Interviewer: The target is the molybdopterin synthase sulfur carrier subunit from Tissierellia.

Target sequence: MKVEVRYFATLRSKGIKKETIELPNEMQVSELLEKLNIKDEDVAILLVNGIITTSDTIIQDKDTISLFPPVGGG

Starting antibody Fv, numbered sequentially along each chain: VH: EVQLVESGGGLVQPGGSLRLSCAASGFFLIYYSMHWVRQAPGKGLEWVASIKVNFAKKSYADSVKGRFTISADTSKNTAYLQMNSLRAEDTAVYYCARRDEGGLSYWGQGTLVTVSS VL: DIQMTQSPSSLSASVGDRVTITCRASQSISDDLAWYQQKPGKAPKLLIYSASTLHSGVPSRFSGSRSGTDFTLTISSLQPEDFATYYCQQDYTYPYTFGQGTKVEIK

Predicted starting complex, target first:
């Protein structure tokens, strides 16, 4: 299955704003984040298809996952 | 301005309970993992617990599992550490801290918990 | 749990000296290692995260590096304000764990 991951703010550290990732099966967002070397605590806001959710959400084919980091300051 | 203010520390007998508070200002607590770190007198730092409110995720050190509960009240922008069945080895200064990307960037002043018969 | 072993436990050095402190993880933790400074009676202060990234506002005389499971904090030219205890912490997985600390004393 294929999903699109969108990176925001400092999560764009490699200059990548978005990428398509091929996955062997459905999985939790937490499993995808582990594959991407991103810890749950380093994501302030998680969207799946524009809806705020948690990392235990099961992602499906053609889902869009948006990741916003916990920025410093106020 | 980001601030964290701990409160609720004090003297308690073994087997007793205390609830610590960490009042947060200058940011919305729900977007950050909040951590408790303790330091026994003259000793090093020990990570105790964390909460990620918007992911409904809590984690604990093995030394406190089953006795301590971390929680938060988003309407008060405050995190809590409920400490039950307290032991002498729980005597420490308890800090709350906010994790930014990569580390614990903001810390409170700490609150002292003394567990003594 | 991942054990973090710091060395030395203490050291004495003069202003201007190059100081190194090491931290060894009991297993691979990738680059997920932070360094903290703590002065007596104060909360810890983040110096370095992700093994080598300098936190905002931290002087450039501080640096961090990794070789496998061995991590090093270096102060290139020790200043009087660097008298403190230094802790490493792994944040690779819960429970997060600290090293036991290294006290740096100015001669």
């Amino acid at each position: 299955m294929k999903v699109e991951v969108r990176y925001f703010a400092t999560l764009r550290s490699k200059g990548i704003k978005k990428e398509t990732i091929e996955l062997p099966n459905e999985m939790q967002v937490s499993e995808l984040l582990e594959k991407l070397n991103i810890k749950d605590e380093d994501v302030a806001i998680l969207l799946v298809n524009g809806i705020i959710t948690t990392s235990d959400t099961i992602i499906q084919d053609k889902d869009t996952i948006s990741l916003f980091p916990p920025v410093g300051g106020g | 301005e980001v601030q964290l203010v701990e409160s609720g520390g004090g003297l308690v007998q073994p087997g007793g309970s205390l609830r610590l508070s960490c009042a947060a200002s200058g940011f919305f607590l729900i977007y950050y993992s909040m951590h408790w770190v303790r330091q026994a007198p003259g000793k090093g730092l020990e990570w105790v617990a964390s909460i990620k409110v918007n992911f409904a995720k809590k984690s604990y050190a093995d030394s406190v599992k089953g006795r301590f509960t971390i929680s938060a009240d988003t309407s008060k922008n405050t995190a809590y550490l409920q400490m039950n069945s307290l032991r002498a080895e729980d005597t420490a200064v308890y800090y709350c801290a906010r994790r930014d990307e990569g580390g614990l960037s903001y810390w409170g002043q700490g609150t002292l918990v003394t567990v003594s018969s | 749990d991942i054990q973090m072993t710091q060395s030395p436990s203490s050291l004495s050095a003069s202003v201007g000296d190059r100081v190194t402190i090491t931290c060894r993880a009991s297993q691979s933790i990738s680059d997920d290692l932070a360094w903290y400074q703590q002065k007596p009676g104060k909360a810890p202060k983040l110096l370095i995260y992700s093994a080598s990234t300098l936190h905002s506002g931290v002087p450039s005389r501080f640096s961090g590096s990794r070789s496998g499971t061995d991590f090093t904090l270096t102060i290139s030219s020790l200043q009087p304000e660097d008298f403190a205890t230094y802790y490493c912490q792994q944040d690779y997985t819960y429970p997060y764990t600290f090293g036991q600390g290294t006290k740096v004393e100015i001669k």

Designer: Nothing here is measured, and all structures and effects on binding are a model's predictions.

Interviewer: The first step combines heavy-chain Tyr31→Asp, Lys52→Ile and Asn54→Ser with light-chain Tyr94→Leu. What happens?

Designer: It comes out far behind the starting design in the prediction. Originally, heavy-chain Tyr31 rests against target Ala44 and Ile45, while Lys52 and Asn54 hydrogen-bond to the target backbone at Val43 and Ala44. Lys52 and light-chain Tyr94 also touch target Glu41. The variant has no reliable pose, and the four effects can't be separated.

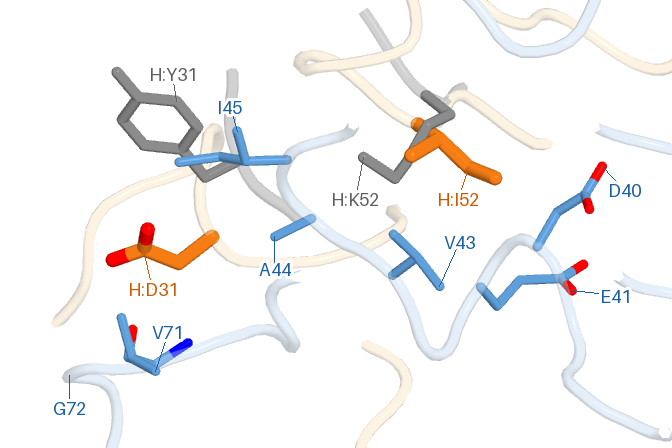
Heavy-chain Lys52→Ile and Tyr31→Asp near target Glu41, Val43, Ala44 and Ile45, with old side chains gray, new ones orange and target residues blue. Throughout, dashed lines are the polar contacts of just the one model drawn; the description keeps to bonds found in a majority of the models.

Interviewer: What about heavy-chain Arg99→Pro with light-chain Tyr94→Thr?

Designer: This pair also lands far behind, without a trustworthy predicted pose. Both original residues touch target Glu41, and Arg99, in CDR-H3, forms a salt bridge with target Asp42. Proline removes that charge and constrains the loop, though either swap could be responsible.

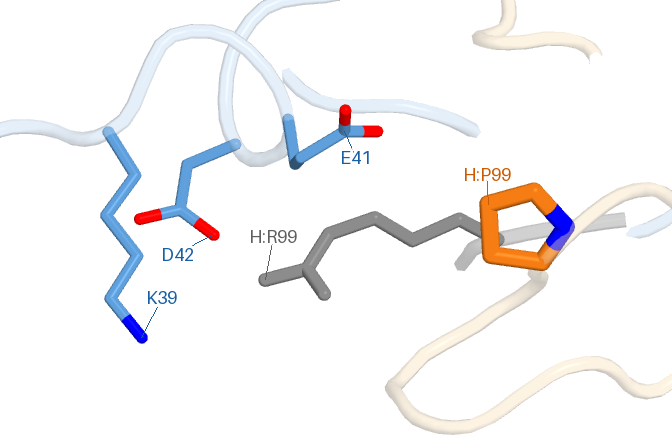
Heavy-chain Arg99→Pro beside target Lys39, Glu41 and Asp42.

Interviewer: And heavy-chain Glu101→Tyr?

Designer: It comes out ahead in the prediction and becomes the current lead. The glutamate hydrogen-bonds to target Thr10 and, backbone to backbone, to Pro70. Tyrosine gives up those bonds and lies against target Thr10, Leu11 and Asp42, while the heavy-chain Gly102 backbone gains a hydrogen bond to Asp42. The ring probably helps by covering more surface and removing a negative charge near that aspartate.

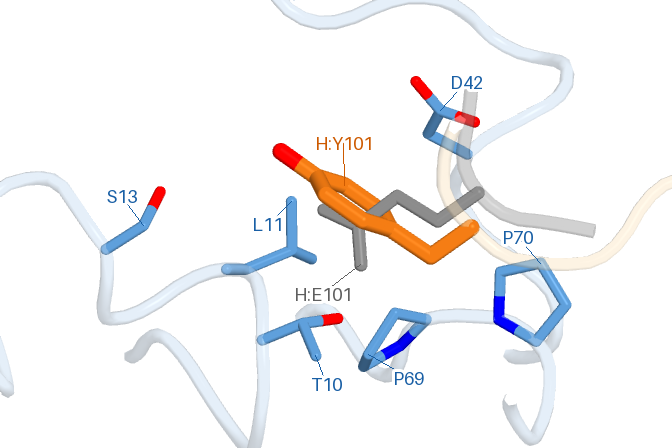
Heavy-chain Glu101→Tyr among target Thr10, Leu11, Asp42 and Pro70.

Interviewer: How does heavy-chain Tyr31→Asp do alone?

Designer: The prediction puts it far behind the current lead. The CDR-H1 tyrosine covers target Ala44 and Ile45, whereas aspartate only grazes Ala44. A short, charged side chain seems a poor match for this nonpolar strand.

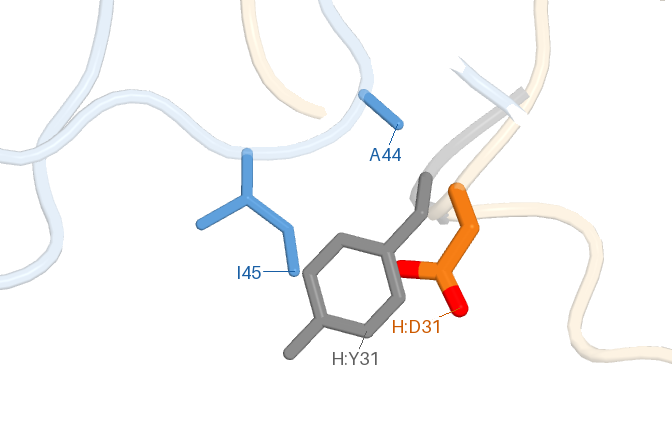
Heavy-chain Tyr31→Asp next to target Ala44 and Ile45.

Interviewer: What does heavy-chain Lys57→His do?

Designer: It comes out behind in the prediction. The CDR-H2 lysine's salt bridge with target Asp40 becomes a hydrogen bond, and heavy-chain Gly102 loses its bond to target Asp42. Shorter and mostly uncharged, histidine is probably a poorer partner for aspartate.

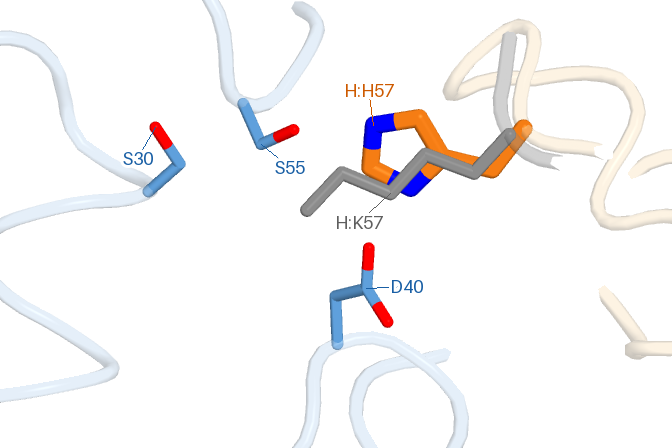
Heavy-chain Lys57→His near target Asp40 and Ser55.

Interviewer: Take heavy-chain Lys52→Arg, Arg98→Lys, Gly102→Met and Tyr106→Asn together.

Designer: They finish far behind in the prediction. In the current lead, Lys52 bonds to the backbone of target Val43, Gly102 to target Asp42 and Tyr106 to the backbone of target Gly74, while Arg98 just brushes target Val71. Replacing glycine might disturb the loop, but with no dependable pose, the cause stays open.

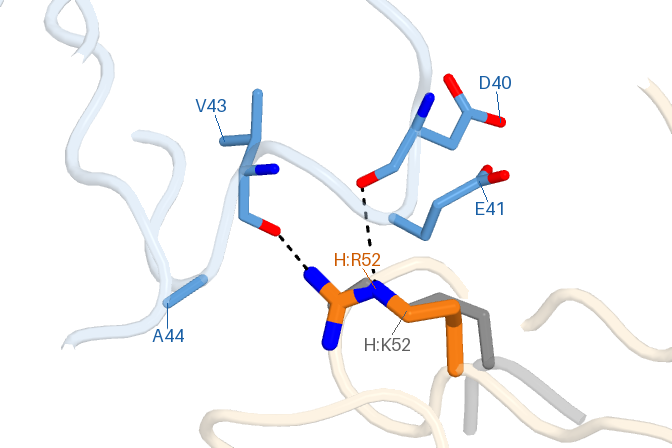
Heavy-chain Lys52→Arg near target Asp40, Glu41, Val43 and Ala44.

Interviewer: And heavy-chain Arg99→Tyr with Asp100→Tyr?

Designer: That variant comes out far behind, and its predicted placement is uncertain. It gives up Arg99's salt bridge with target Asp42 and puts a bulky ring where Asp100 meets target Val71 and Gly72. Lost charge or crowding could each explain it.

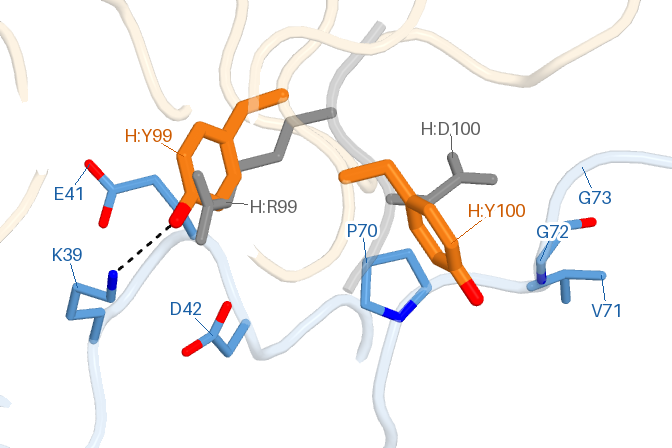
Heavy-chain Arg99→Tyr and Asp100→Tyr near target Glu41, Asp42, Val71 and Gly72.

Interviewer: How about heavy-chain Asn54→Ser with Arg99→Glu?

Designer: The prediction leaves them far behind, with no settled pose. Serine may be too short to keep Asn54's bond to the backbone of target Ala44. Glutamate could suit target Lys39, but would likely repel Glu41 and Asp42. Neither swap is isolated, so the current lead still carries only Glu101→Tyr.

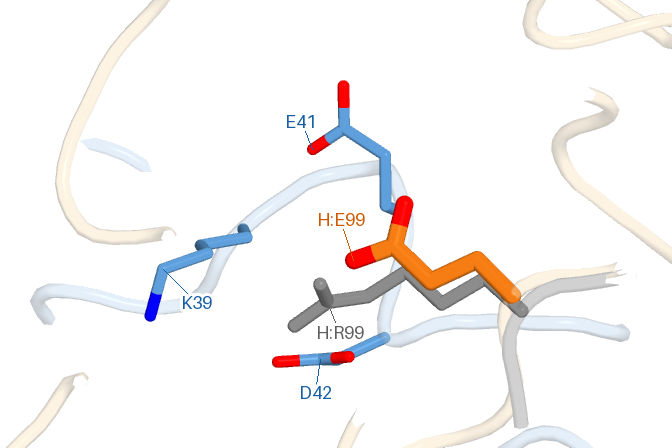
Heavy-chain Arg99→Glu, laid onto the earlier design's pose, beside target Lys39, Glu41 and Asp42.

Interviewer: What comes of heavy-chain Ala56→Phe with light-chain Tyr96→Lys?

Designer: They come out far ahead in the prediction, and both join the current lead. Ala56 makes no lasting contact, while phenylalanine reaches target Thr54 and Asp56. In CDR-L3, Lys96 replaces a hydrogen bond to target Glu41 with a salt bridge, despite sitting near target Lys39. Heavy-chain Ser33 and His35 also bond to Glu41, and Tyr31 reaches target Ile52, although heavy-chain Phe55 loses target Leu46 and Thr54. Added surface and better charge pairing may both contribute.

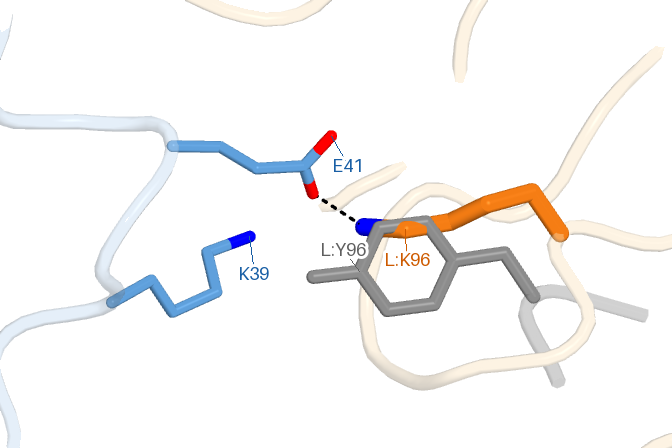
Light-chain Tyr96→Lys beside target Lys39 and Glu41.

Interviewer: Now heavy-chain Ile30→Phe, Val53→Leu and Lys57→Arg, plus light-chain His55→Gln?

Designer: This set comes out ahead in the prediction, so all four carry forward. Phe30 reaches target Thr54, where isoleucine has no steady contact. Lys57 by now hardly meets target Asp40, and the longer arginine restores the salt bridge. Heavy-chain position 53 stays off the target, light-chain Gln55 drops histidine's contact with target Gly73, and the Ser33 and His35 bonds disappear. The new contacts are plausible causes, but no single swap can take the credit.

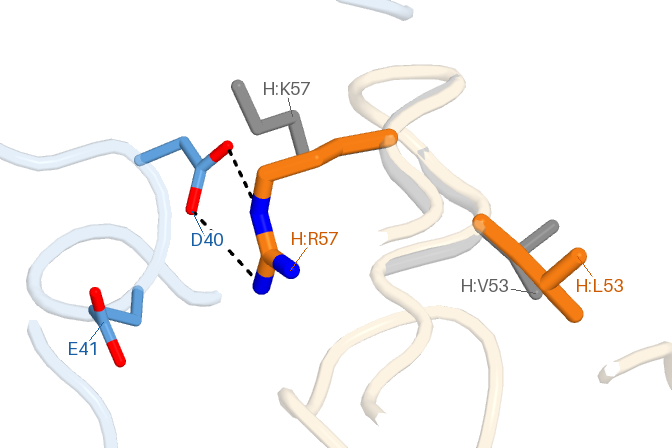
Heavy-chain Lys57→Arg and Val53→Leu, shown with target Asp40 and Glu41.

Interviewer: What about heavy-chain Ser33→Asn with light-chain Ser56→Asn?

Designer: In the prediction, they fall behind. Asn33 still touches target Glu41, but that glutamate loses a salt bridge with heavy-chain Arg99 and a hydrogen bond with light-chain Tyr94. Light-chain position 56 sheds only a faint contact with target Gly74. Crowding around Glu41 is a possible explanation, though the swaps aren't tested separately.

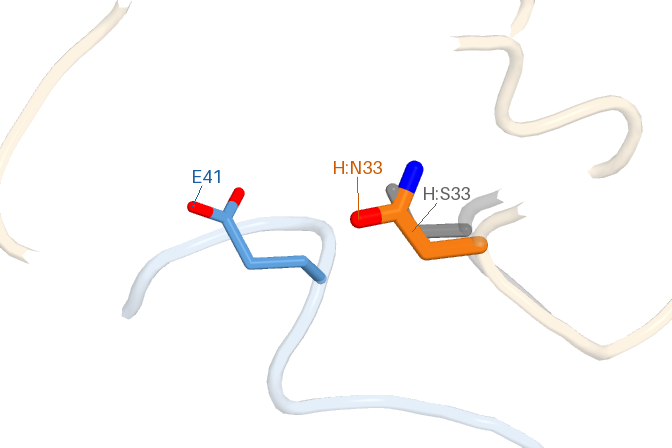
Heavy-chain Ser33→Asn beside target Glu41.

Interviewer: And heavy-chain Asp100→Asn?

Designer: It comes out about level in the prediction, so the current lead stays. Aspartate rests against target Val71, and asparagine hydrogen-bonds to that residue's backbone. The negative charge appears dispensable.

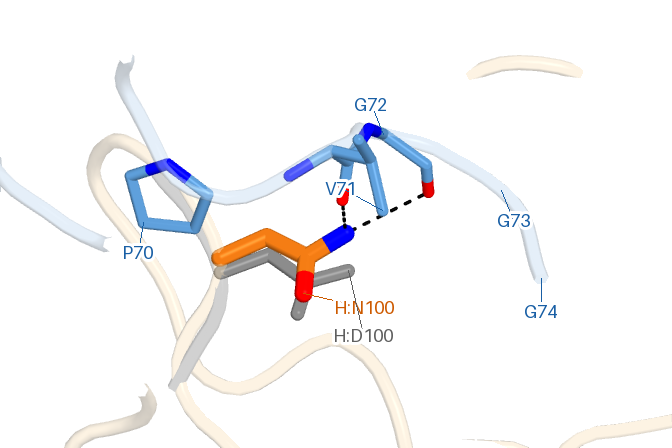
Heavy-chain Asp100→Asn along target Pro70 through Gly74.

Interviewer: How do heavy-chain Arg57→Pro and Tyr101→Thr fare with light-chain Gln55→Met and Asp91→Glu?

Designer: Together they come out far behind in the prediction. Proline abandons target Asp40, and threonine only skims target Thr10 and Asp42, which the tyrosine covers. Light-chain Glu91 keeps a backbone hydrogen bond with target Lys39 but loses the salt bridge, while position 55 makes no lasting contact either way. The heavy-chain losses fit the earlier single swaps at 57 and 101, though their shares are unknown.

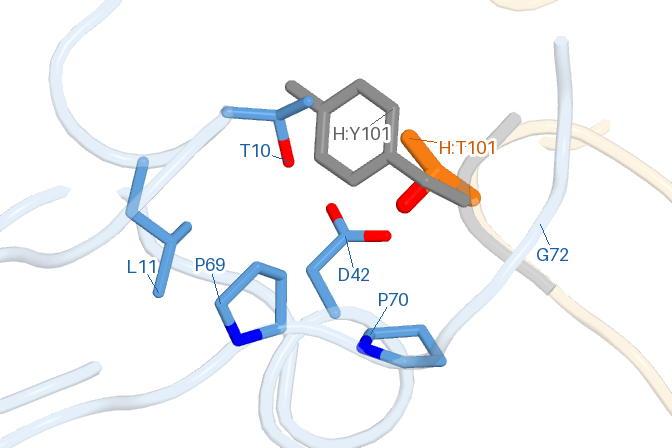
Heavy-chain Tyr101→Thr among target Thr10, Leu11, Asp42 and Pro70.

Interviewer: What does heavy-chain Asp100→Ser give?

Designer: The prediction is roughly a tie, and the swap isn't kept. Serine trades aspartate's contact with target Val71 for hydrogen bonds to the backbones of Val71 and Gly72, while heavy-chain Arg99 loses its salt bridge with target Glu41. Several small polar residues seem to serve equally here.

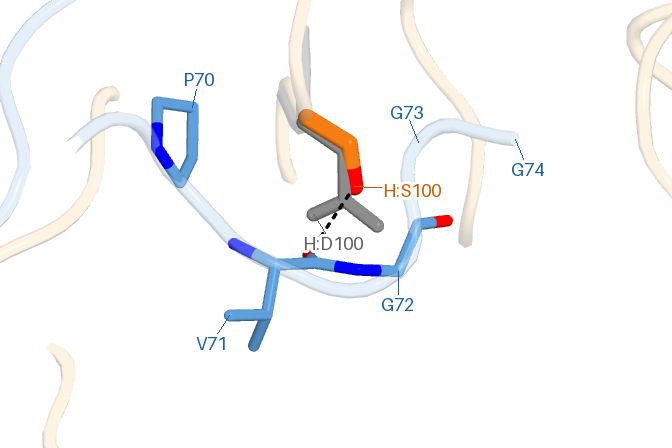
Heavy-chain Asp100→Ser near target Val71 and Gly72.

Interviewer: And heavy-chain Tyr106→Phe?

Designer: It runs about even in the prediction, leaving the current lead unchanged. Tyrosine by now only grazes target Gly74, and phenylalanine has no steady contact, so the hydroxyl probably contributes little.

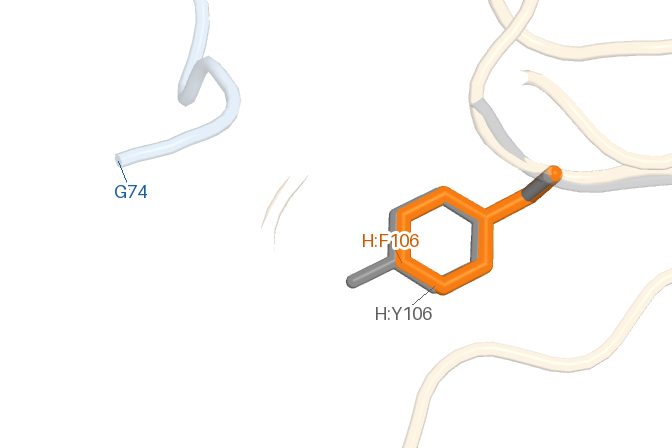
Heavy-chain Tyr106→Phe near target Gly74.

Interviewer: What about heavy-chain Tyr31→Phe?

Designer: It comes out about level in the prediction and isn't adopted. Both rings cover target Ala44, Ile45 and Ile52, and the returning bonds from heavy-chain Ser33 and His35 to target Glu41 bring no clear gain. Set beside the aspartate result, this suggests the ring matters more than its hydroxyl.

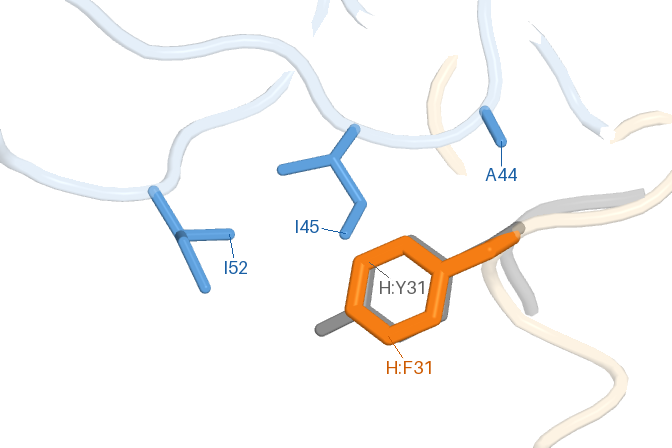
Heavy-chain Tyr31→Phe against target Ala44, Ile45 and Ile52.

Interviewer: Which design is best overall?

Designer: The one carrying heavy-chain Ile30→Phe, Val53→Leu, Ala56→Phe, Lys57→Arg and Glu101→Tyr, with light-chain His55→Gln and Tyr96→Lys. It comes out far ahead of the start in the prediction, with a confidently modelled interface.

Its sequence: VH: EVQLVESGGGLVQPGGSLRLSCAASGFFLFYYSMHWVRQAPGKGLEWVASIKLNFFRKSYADSVKGRFTISADTSKNTAYLQMNSLRAEDTAVYYCARRDYGGLSYWGQGTLVTVSS VL: DIQMTQSPSSLSASVGDRVTITCRASQSISDDLAWYQQKPGKAPKLLIYSASTLQSGVPSRFSGSRSGTDFTLTISSLQPEDFATYYCQQDYTYPKTFGQGTKVEIK

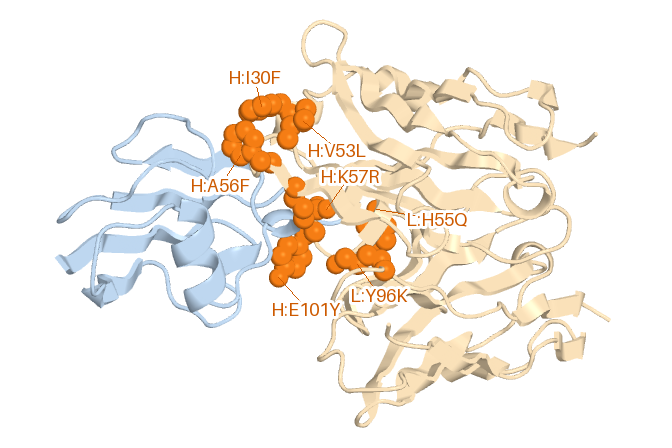
The whole final complex, with the target pale blue, the binder pale orange and side chains that differ from the start as orange spheres.

Interviewer: So what does this target want from a binder?

Designer: The predictions favor positive charge around target Asp40, Glu41 and Asp42, supplied by heavy-chain Arg57 and Arg99 and light-chain Lys96, with light-chain Asp32 and Asp91 pairing with target Lys39. They also favor aromatic rings at heavy-chain 31, over target Ala44, Ile45 and Ile52, and at heavy-chain 101, against target Thr10 and Asp42. Phenylalanines at heavy-chain 30 and 56 add contact around target Thr54, though both arrive with other swaps. Heavy-chain Lys52 and Asn54 hold the target backbone, while heavy-chain 100 accepts small polar residues and 106 either tyrosine or phenylalanine.

The clearest things to avoid in the heavy chain are aspartate at 31 and histidine at 57. Replacing Lys52, Asn54 or Arg99, or enlarging Ser33, also looks risky in the predictions, though that evidence comes only from combined swaps.